The target was a carboxymuconolactone decarboxylase-like domain-containing protein from Actinomycetota.

Target sequence: MKTAMSRFPVHDELTAPDGSVPVLRGALATAGQLPNFLGVLAGSPAALRGYARFRGELRHGSLTRPTLERISLAVAQHHRSQPGLALHARTARAVGIGIDEVALAREFDSGDPEQAALLHYLRPLVEGDGPPMHLHEEAREAGWSDEQLLEAIAFVALESFTAMVNVAGDVPVDGSMEETRQLRAA

Starting minibinder sequence: SPFDAEELFAQARRLLDQLKEEGAPAAAEVAQKLEEVAARVRREGGDLPEAQHLLSLIQRRIDLIRAFLAAGGKQENIQRLLDAIENR

The two are predicted to dock like this:
Amino acid sequence: MKTAMSRFPVHDELTAPDGSVPVLRGALATAGQLPNFLGVLAGSPAALRGYARFRGELRHGSLTRPTLERISLAVAQHHRSQPGLALHARTARAVGIGIDEVALAREFDSGDPEQAALLHYLRPLVEGDGPPMHLHEEAREAGWSDEQLLEAIAFVALESFTAMVNVAGDVPVDGSMEETRQLRAA
Amino acid sequence: SPFDAEELFAQARRLLDQLKEEGAPAAAEVAQKLEEVAARVRREGGDLPEAQHLLSLIQRRIDLIRAFLAAGGKQENIQRLLDAIENR
């Protein structure tokens, strides 16, 4: 097995195309670190700007952070995106999702009936099937509005894009750079 | 604060662009000037997180260029250097 190296450069603010630099600096200012995924995506200013805008709008929409994290885990697992799984295992825990719930979300499930209804609805969609009407009805009965279901679908698409980039690019799992981890520990 | 991170980022980027455009003949000059930028970052930015971040990015590139020069600085190896510089 050869050493995993990204098929695309992992950029930073010194090497990215000019159009990507403001987005990378904004992400660093907000998160304190720059995920390898963003470094790779920065090779395309158009893709990076579109991703950042899309993610930003959904982050401030009708779904809570714990709900979004469950969707991220499920989609990353479906695509076998190791960078996505590593990231969202950590960020899901940071918003209060327990270890058992992380494992369930990766399988499109939850011990919380409302979260389970949403994930059950999303699973066929991610697998390429149309969701059957009974799952749509169950999601509505659990309290998910049209606005929330549309945002969940949109977020599945966003996370599927992220996973495809990570997989197609052999993007390194975050935390393989010890200097970056030391800077974040402060 | 006199620490102007955007200007110092821009200086470092221009130096790396110079190396890309001119190749091996520019490597020693670019390394020296990047070291001067790093010294300014340390002096002006101190322990500020943004200064430490910029310093780490610049220092990695200085190390790569200096290793290239120590290995002979040959133009035939410039693309390998440029690929390493571009990959964080």

All structures and binding outcomes described here were computed, with no experimental measurements behind them.

## Design 1: Glu86Tyr and Arg88Ile

According to the prediction, Glu86Tyr and Arg88Ile left the binder about as good at holding the target as the starting design, which remained the template for further edits. In the binder's terminal loop, Arg88 had hydrogen-bonded to target Val10, Leu34 and Asn36. The pose shifted, placing Ile88 against target Pro9 and Tyr86, on helix 4, against target Thr15. This packing may have offset the lost hydrogen bonds.

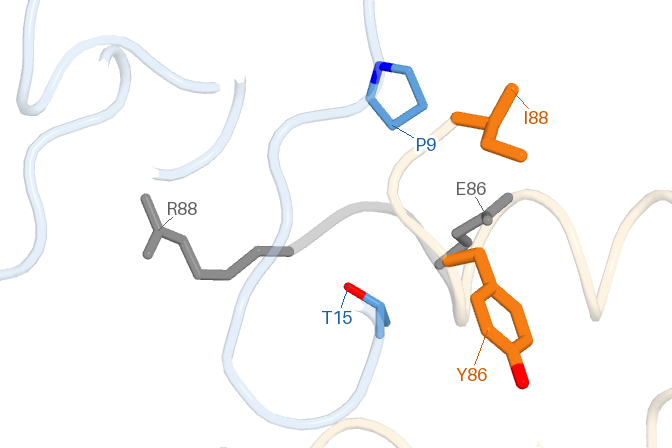
Binder edits Arg88Ile and Glu86Tyr beside target Pro9 and Thr15, with the old binder laid onto the new pose (old side chains gray, new ones orange, target residues blue). Here and below, any dashes link polar atoms that lie close in one sampled model; only those that persist from model to model count as bonds in the text.

## Design 2: Ala12Arg and Leu57Asp

Predicted engagement of the target by the Ala12Arg and Leu57Asp variant waned sharply. Leu57, on binder helix 3, had packed against target Asp12 and Leu14, while Ala12, on helix 1, only grazed that leucine. The variant could not be placed reliably. A carboxylate beside target Asp12 could be repelled, and a bulky arginine could crowd target Leu14, so either edit might have been responsible.

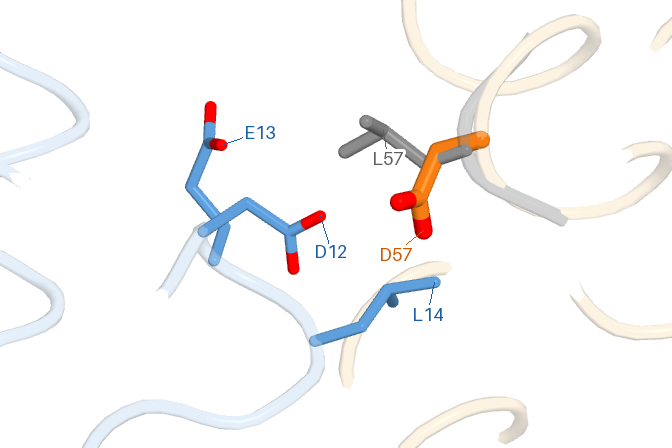
Binder edit Leu57Asp, laid onto the earlier pose, near target Asp12, Glu13 and Leu14.

## Design 3: Ile58Tyr and Arg61His

With Ile58Tyr and Arg61His on the binder, computed affinity decreased relative to the template. On helix 3, Arg61 had formed a salt bridge with target Asp12, and Ile58 had lightly touched target Leu14. No dependable pose emerged. Histidine, shorter than arginine and mostly uncharged, would probably fail to keep the bridge, though its effect was not separated from the tyrosine's.

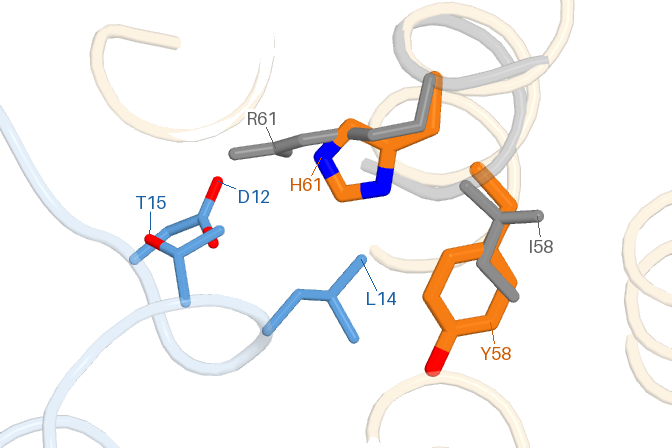
Binder edits Arg61His and Ile58Tyr, laid onto the earlier pose, near target Asp12, Leu14 and Thr15.

## Design 4: Arg13Gln and Leu16Phe

The Arg13Gln and Leu16Phe variant was predicted to be a far weaker binder than the template. From helix 1, Arg13 had hydrogen-bonded to the backbone of target Glu13 and Ala16, lain against target Leu14 and paired with target Asp18. Binder Leu16 had also touched that leucine. The variant's placement was uncertain, but glutamine lacks arginine's charge and reach, and phenylalanine may have added crowding.

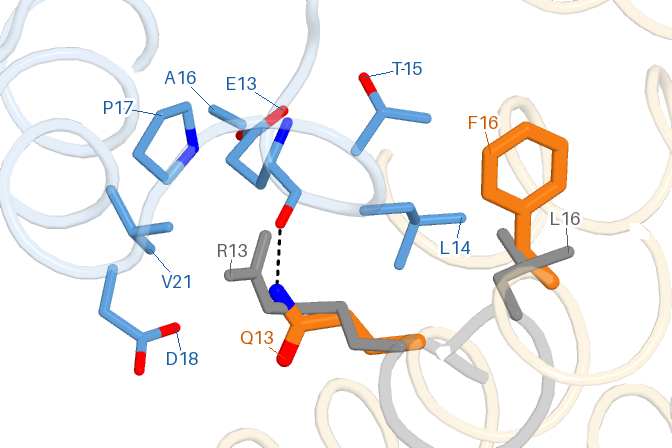
Binder edits Arg13Gln and Leu16Phe beside target Glu13 through Asp18 and Val21.

## Design 5: Arg13Glu and Glu50Ile

For the binder carrying Arg13Glu and Glu50Ile, modelled association with the target was strongly disfavored relative to the template. Both original residues had made salt bridges, Arg13 with target Asp18 and Glu50, on helix 3, with target Arg25. Without a trustworthy pose, the likely explanation was that neither bridge could form and that the new glutamate faced a like charge.

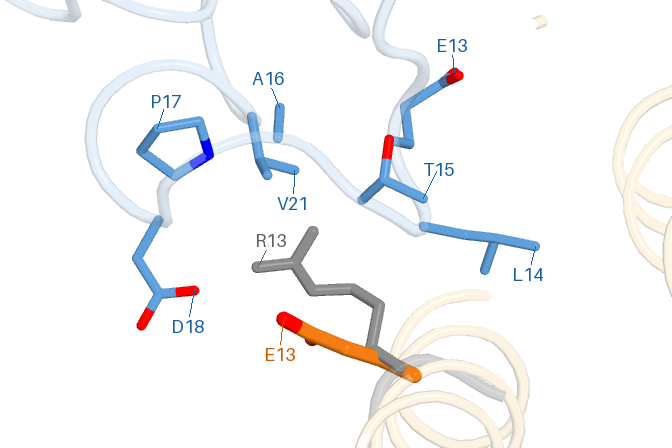
Binder edit Arg13Glu with target residues including Leu14, Ala16 and Asp18.

## Design 6: Arg13Thr

In the prediction, Arg13Thr made the binder much worse at holding the target. No clear binding arrangement was found, and this time the loss could be assigned to a single edit. Short, neutral threonine presumably could neither reach the backbone of target Glu13 and Ala16 nor replace the charge pairing with target Asp18.

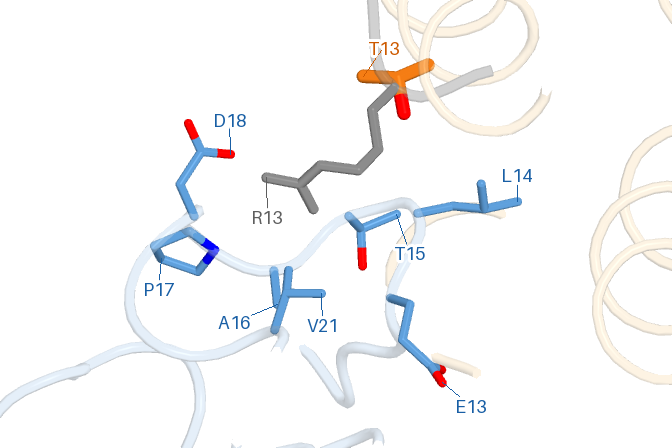
Binder edit Arg13Thr alongside target Glu13 through Asp18 and Val21.

## Design 7: Ala5Trp and Glu86Val

Computed engagement of the target by the Ala5Trp and Glu86Val variant persisted essentially unchanged, so the template was kept. On helix 1, Ala5 had brushed target Arg25, and Trp5 found no lasting partner. Binder Val86 packed against target Pro9 and Thr15, giving up glutamate's contact with target His11 and a hydrogen bond to Thr15. The bridge from binder Glu50 to target Arg25 also disappeared, suggesting that it was dispensable here.

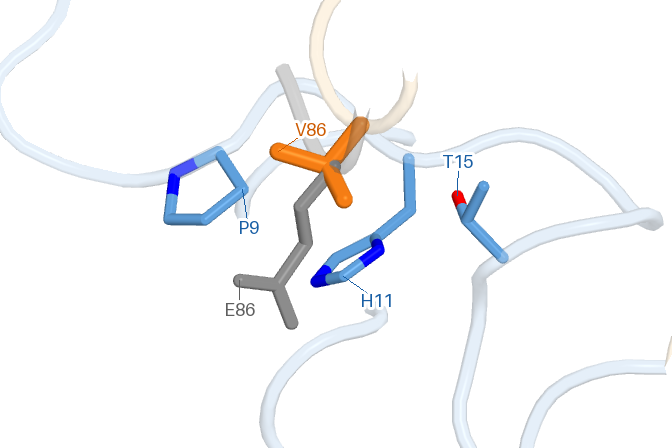
Binder edit Glu86Val near target Pro9, His11 and Thr15.

## Design 8: Glu50Gln and Arg88Asp

With Glu50Gln and Arg88Asp on the binder, predicted affinity fell far below the template's. The first edit neutralized a partner of target Arg25, and the second put an acid where arginine had rested against target Val10, Asp12 and Leu34. The pose was unresolved. Since earlier designs had tolerated losing either the Glu50 bridge or Arg88, repulsion between binder Asp88 and target Asp12 was a plausible contributor.

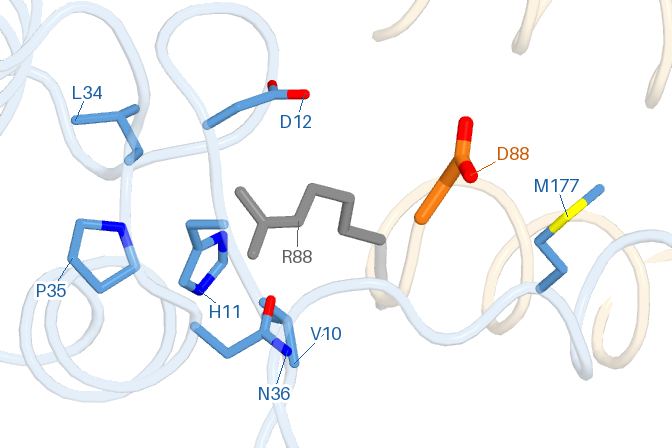
Binder edit Arg88Asp with target residues including Val10, Asp12, Leu34 and Asn36.

## Design 9: Arg61Lys

The Arg61Lys variant was a stronger predicted binder than the template and replaced it. Lys61 kept the salt bridge with target Asp12 and also leaned against target Leu14, as binder Ala12 now did. Binder Glu86 lost its hydrogen bond to target Thr15. Lysine seemed to supply the same charge while allowing closer packing around the target's leucine.

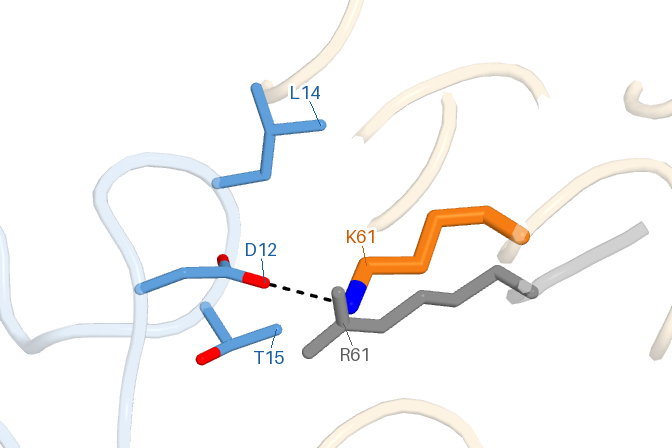
Binder edit Arg61Lys beside target Asp12, Leu14 and Thr15.

## Design 10: Asp17Arg and Arg80Gln

For the binder carrying Asp17Arg and Arg80Gln, computed association was favored over the template, and both edits were carried forward. On helix 1, Asp17 had made no stable contact, whereas Arg17 formed a salt bridge with target Asp18. Position 80, on helix 4, had no steady partner before or after. Binder Glu86 and Arg88 gained packing against target Thr15 and Asp12, respectively. The new charge pair was the likeliest explanation, although neither edit was tested alone.

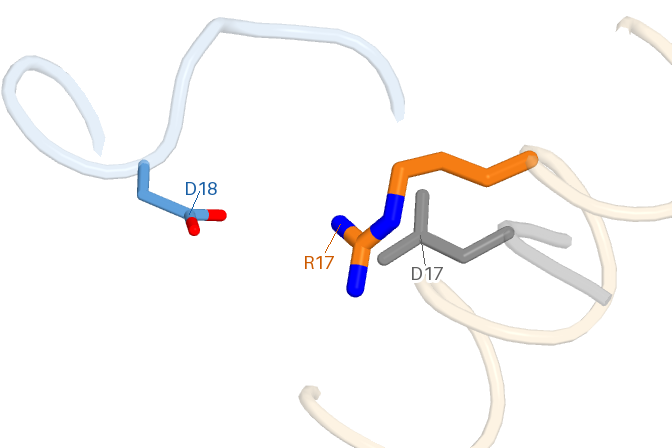
Binder edit Asp17Arg near target Asp18.

## Design 11: Arg13Lys and Glu86Arg

According to the prediction, Arg13Lys and Glu86Arg made the binder far worse at holding the target. Lys13 retained contacts with target Leu14, Ala16 and Asp18 but lost the hydrogen bond to target Glu13 and the packing against target Val21. Binder Arg86 added contacts with target Pro9 and Val10, while binder Glu50 lost its bridge to target Arg25. Positive charge alone appeared insufficient at position 13, perhaps because arginine's broad guanidinium group can span more acceptors than lysine's amine.

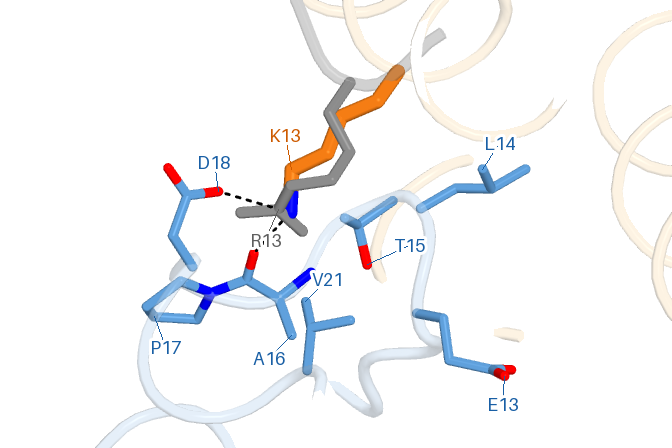
Binder edit Arg13Lys with target residues including Glu13, Ala16, Asp18 and Val21.

## Design 12: Glu6Asp and Phe9Ile

Modelled engagement of the target by the Glu6Asp and Phe9Ile variant intensified, making it the new template. On helix 1, Glu6 had by then only skimmed target Arg25, but Asp6 formed a salt bridge with it. Binder Ile9 kept phenylalanine's packing against that arginine while losing target Glu13 and Leu14. The smaller pair may have accommodated target Arg25 better, with the bridge outweighing the lost packing.

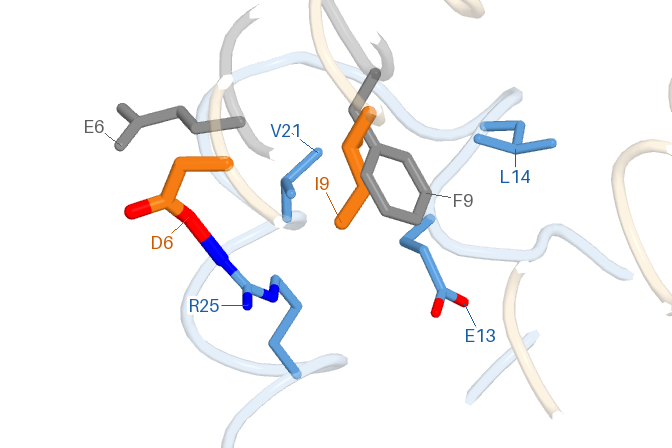
Binder edits Phe9Ile and Glu6Asp beside target Glu13, Leu14, Val21 and Arg25.

## Design 13: Asp6Ala and Ile58Tyr

With Asp6Ala and Ile58Tyr on the binder, expected affinity roughly matched the template's, and neither edit was retained. Ala6 gave up the bridge to target Arg25, while Tyr58 packed against target Leu14, which isoleucine had scarcely reached. A loss and a gain may have cancelled. Tolerance of tyrosine here also pointed toward Arg61His as the liability in design 3, although the templates differed.

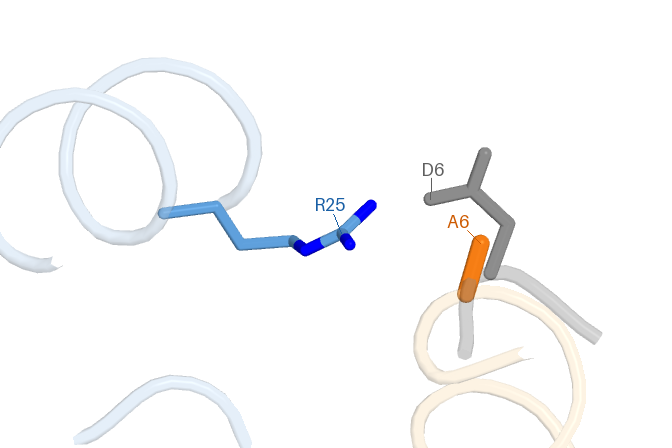
Binder edit Asp6Ala near target Arg25.

## Design 14: Glu86Arg

The Glu86Arg variant differed little from the template in predicted binding and was not kept. Glu86 had packed against target Pro9 and His11, and Arg86 retained only the proline contact. That a charge reversal mattered so little suggested a permissive position, and implicated Arg13Lys in the large loss of design 11.

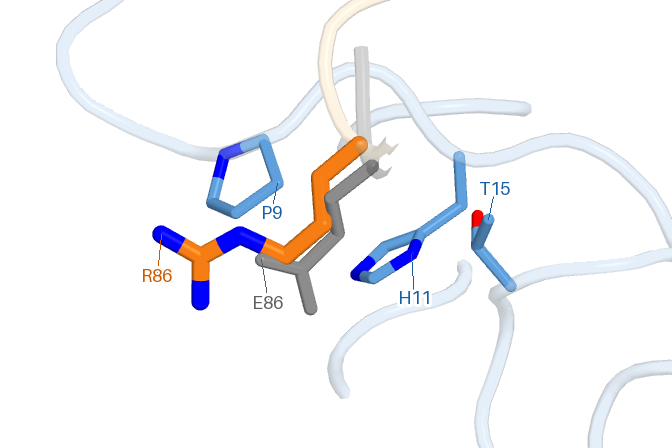
Binder edit Glu86Arg beside target Pro9, His11 and Thr15.

## Design 15: Arg13Ile and Arg60Ile

For the binder carrying Arg13Ile and Arg60Ile, predicted association was heavily disfavored relative to the template. Ile13 kept only the packing against target Leu14, a contact that binder Lys61 lost. Position 60, on helix 3, made no consistent contact in either form. The probable cause was that a hydrocarbon side chain could not reproduce Arg13's hydrogen bonds and salt bridge.

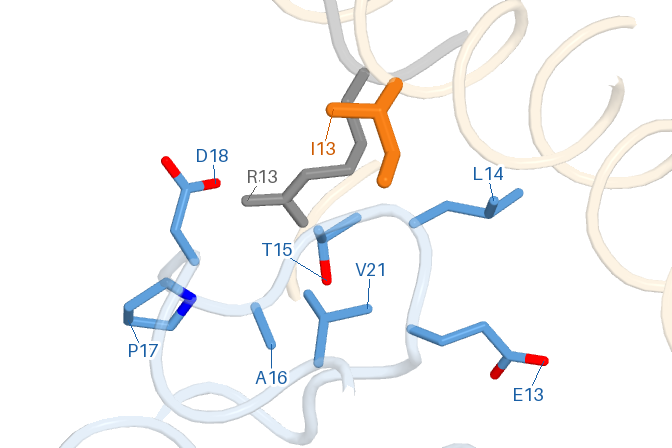
Binder edit Arg13Ile alongside target Glu13 through Asp18 and Val21.

## Design 16: Arg13Glu and Ile85Met

Arg13Glu and Ile85Met were predicted to make the binder much worse at holding the target. Ile85, on helix 4, had made only glancing contact with target Thr15, whereas Arg13 had gripped the target's loop and Asp18. No reliable complex was obtained, but the charge reversal was the likelier cause, in keeping with every other replacement of Arg13.

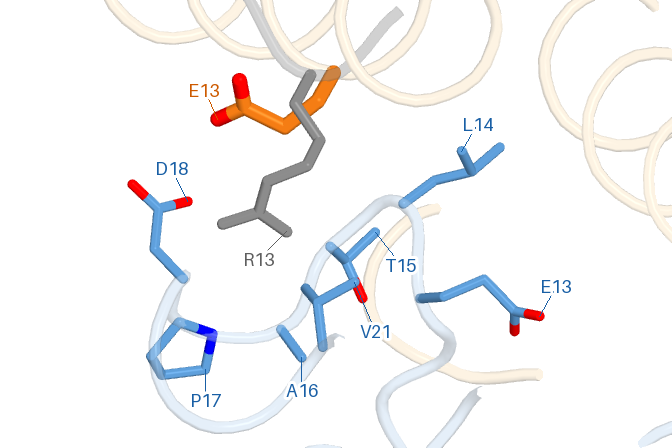
Binder edit Arg13Glu with target residues including Glu13, Leu14 and Asp18.

## Design 17: Leu57Val and Glu86Trp

Predicted engagement of the target by the Leu57Val and Glu86Trp variant intensified, and both edits were kept. Val57 still packed against target Asp12 and Leu14 but released target Glu13, which binder Ile9 and Leu54 now contacted. Binder Ile58 settled against target Leu14, and position 86 traded target Pro9 and His11 for Thr15. Binder Lys61 lost its packing on target Leu14, and binder Asn87 and Arg88 lost hydrogen bonds to the target's backbone. Repacking around the smaller valine may have outweighed those losses, though tryptophan could also have contributed.

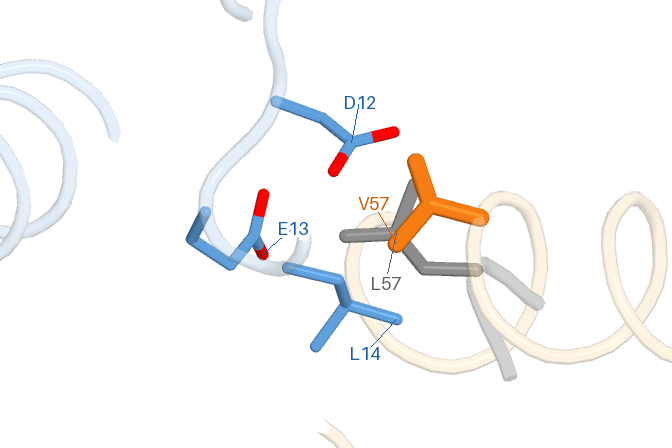
Binder edit Leu57Val near target Asp12, Glu13 and Leu14.

## The resulting binder and the target's preferences

Design 17 was the best overall, with far better predicted binding than the start. It carried Glu6Asp, Phe9Ile, Asp17Arg, Leu57Val, Arg61Lys, Arg80Gln and Glu86Trp, and its interface was modelled with confidence.

Final sequence: SPFDADELIAQARRLLRQLKEEGAPAAAEVAQKLEEVAARVRREGGDLPEAQHLLSVIQRKIDLIRAFLAAGGKQENIQQLLDAIWNR

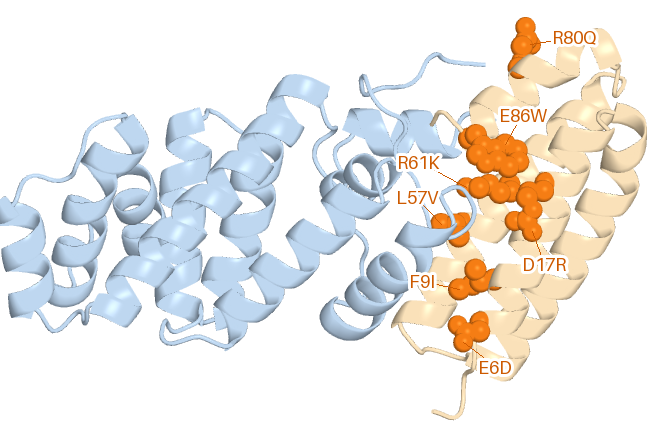
The whole final complex, with the target pale blue, the binder pale orange and side chains that differ from the start as orange spheres.

Above all, the predictions favored arginine at binder position 13, where it engaged the target's loop backbone, Leu14, Val21 and Asp18 together. They also favored nonpolar side chains at binder positions 12, 16, 57 and 58 around target Leu14, and lysine at 61 opposite target Asp12. Target Arg25 was best served by binder Asp6 and Ile9, alongside Glu50. Binder Arg17 accompanied a gain, although its salt bridge was absent from the final model, and position 86 accepted varied side chains.

The predictions argued against every replacement tried for binder Arg13, even lysine. Less certainly, because the edits came in pairs, they disfavored acids at binder positions 57 and 88 and histidine at 61, all close to target Asp12.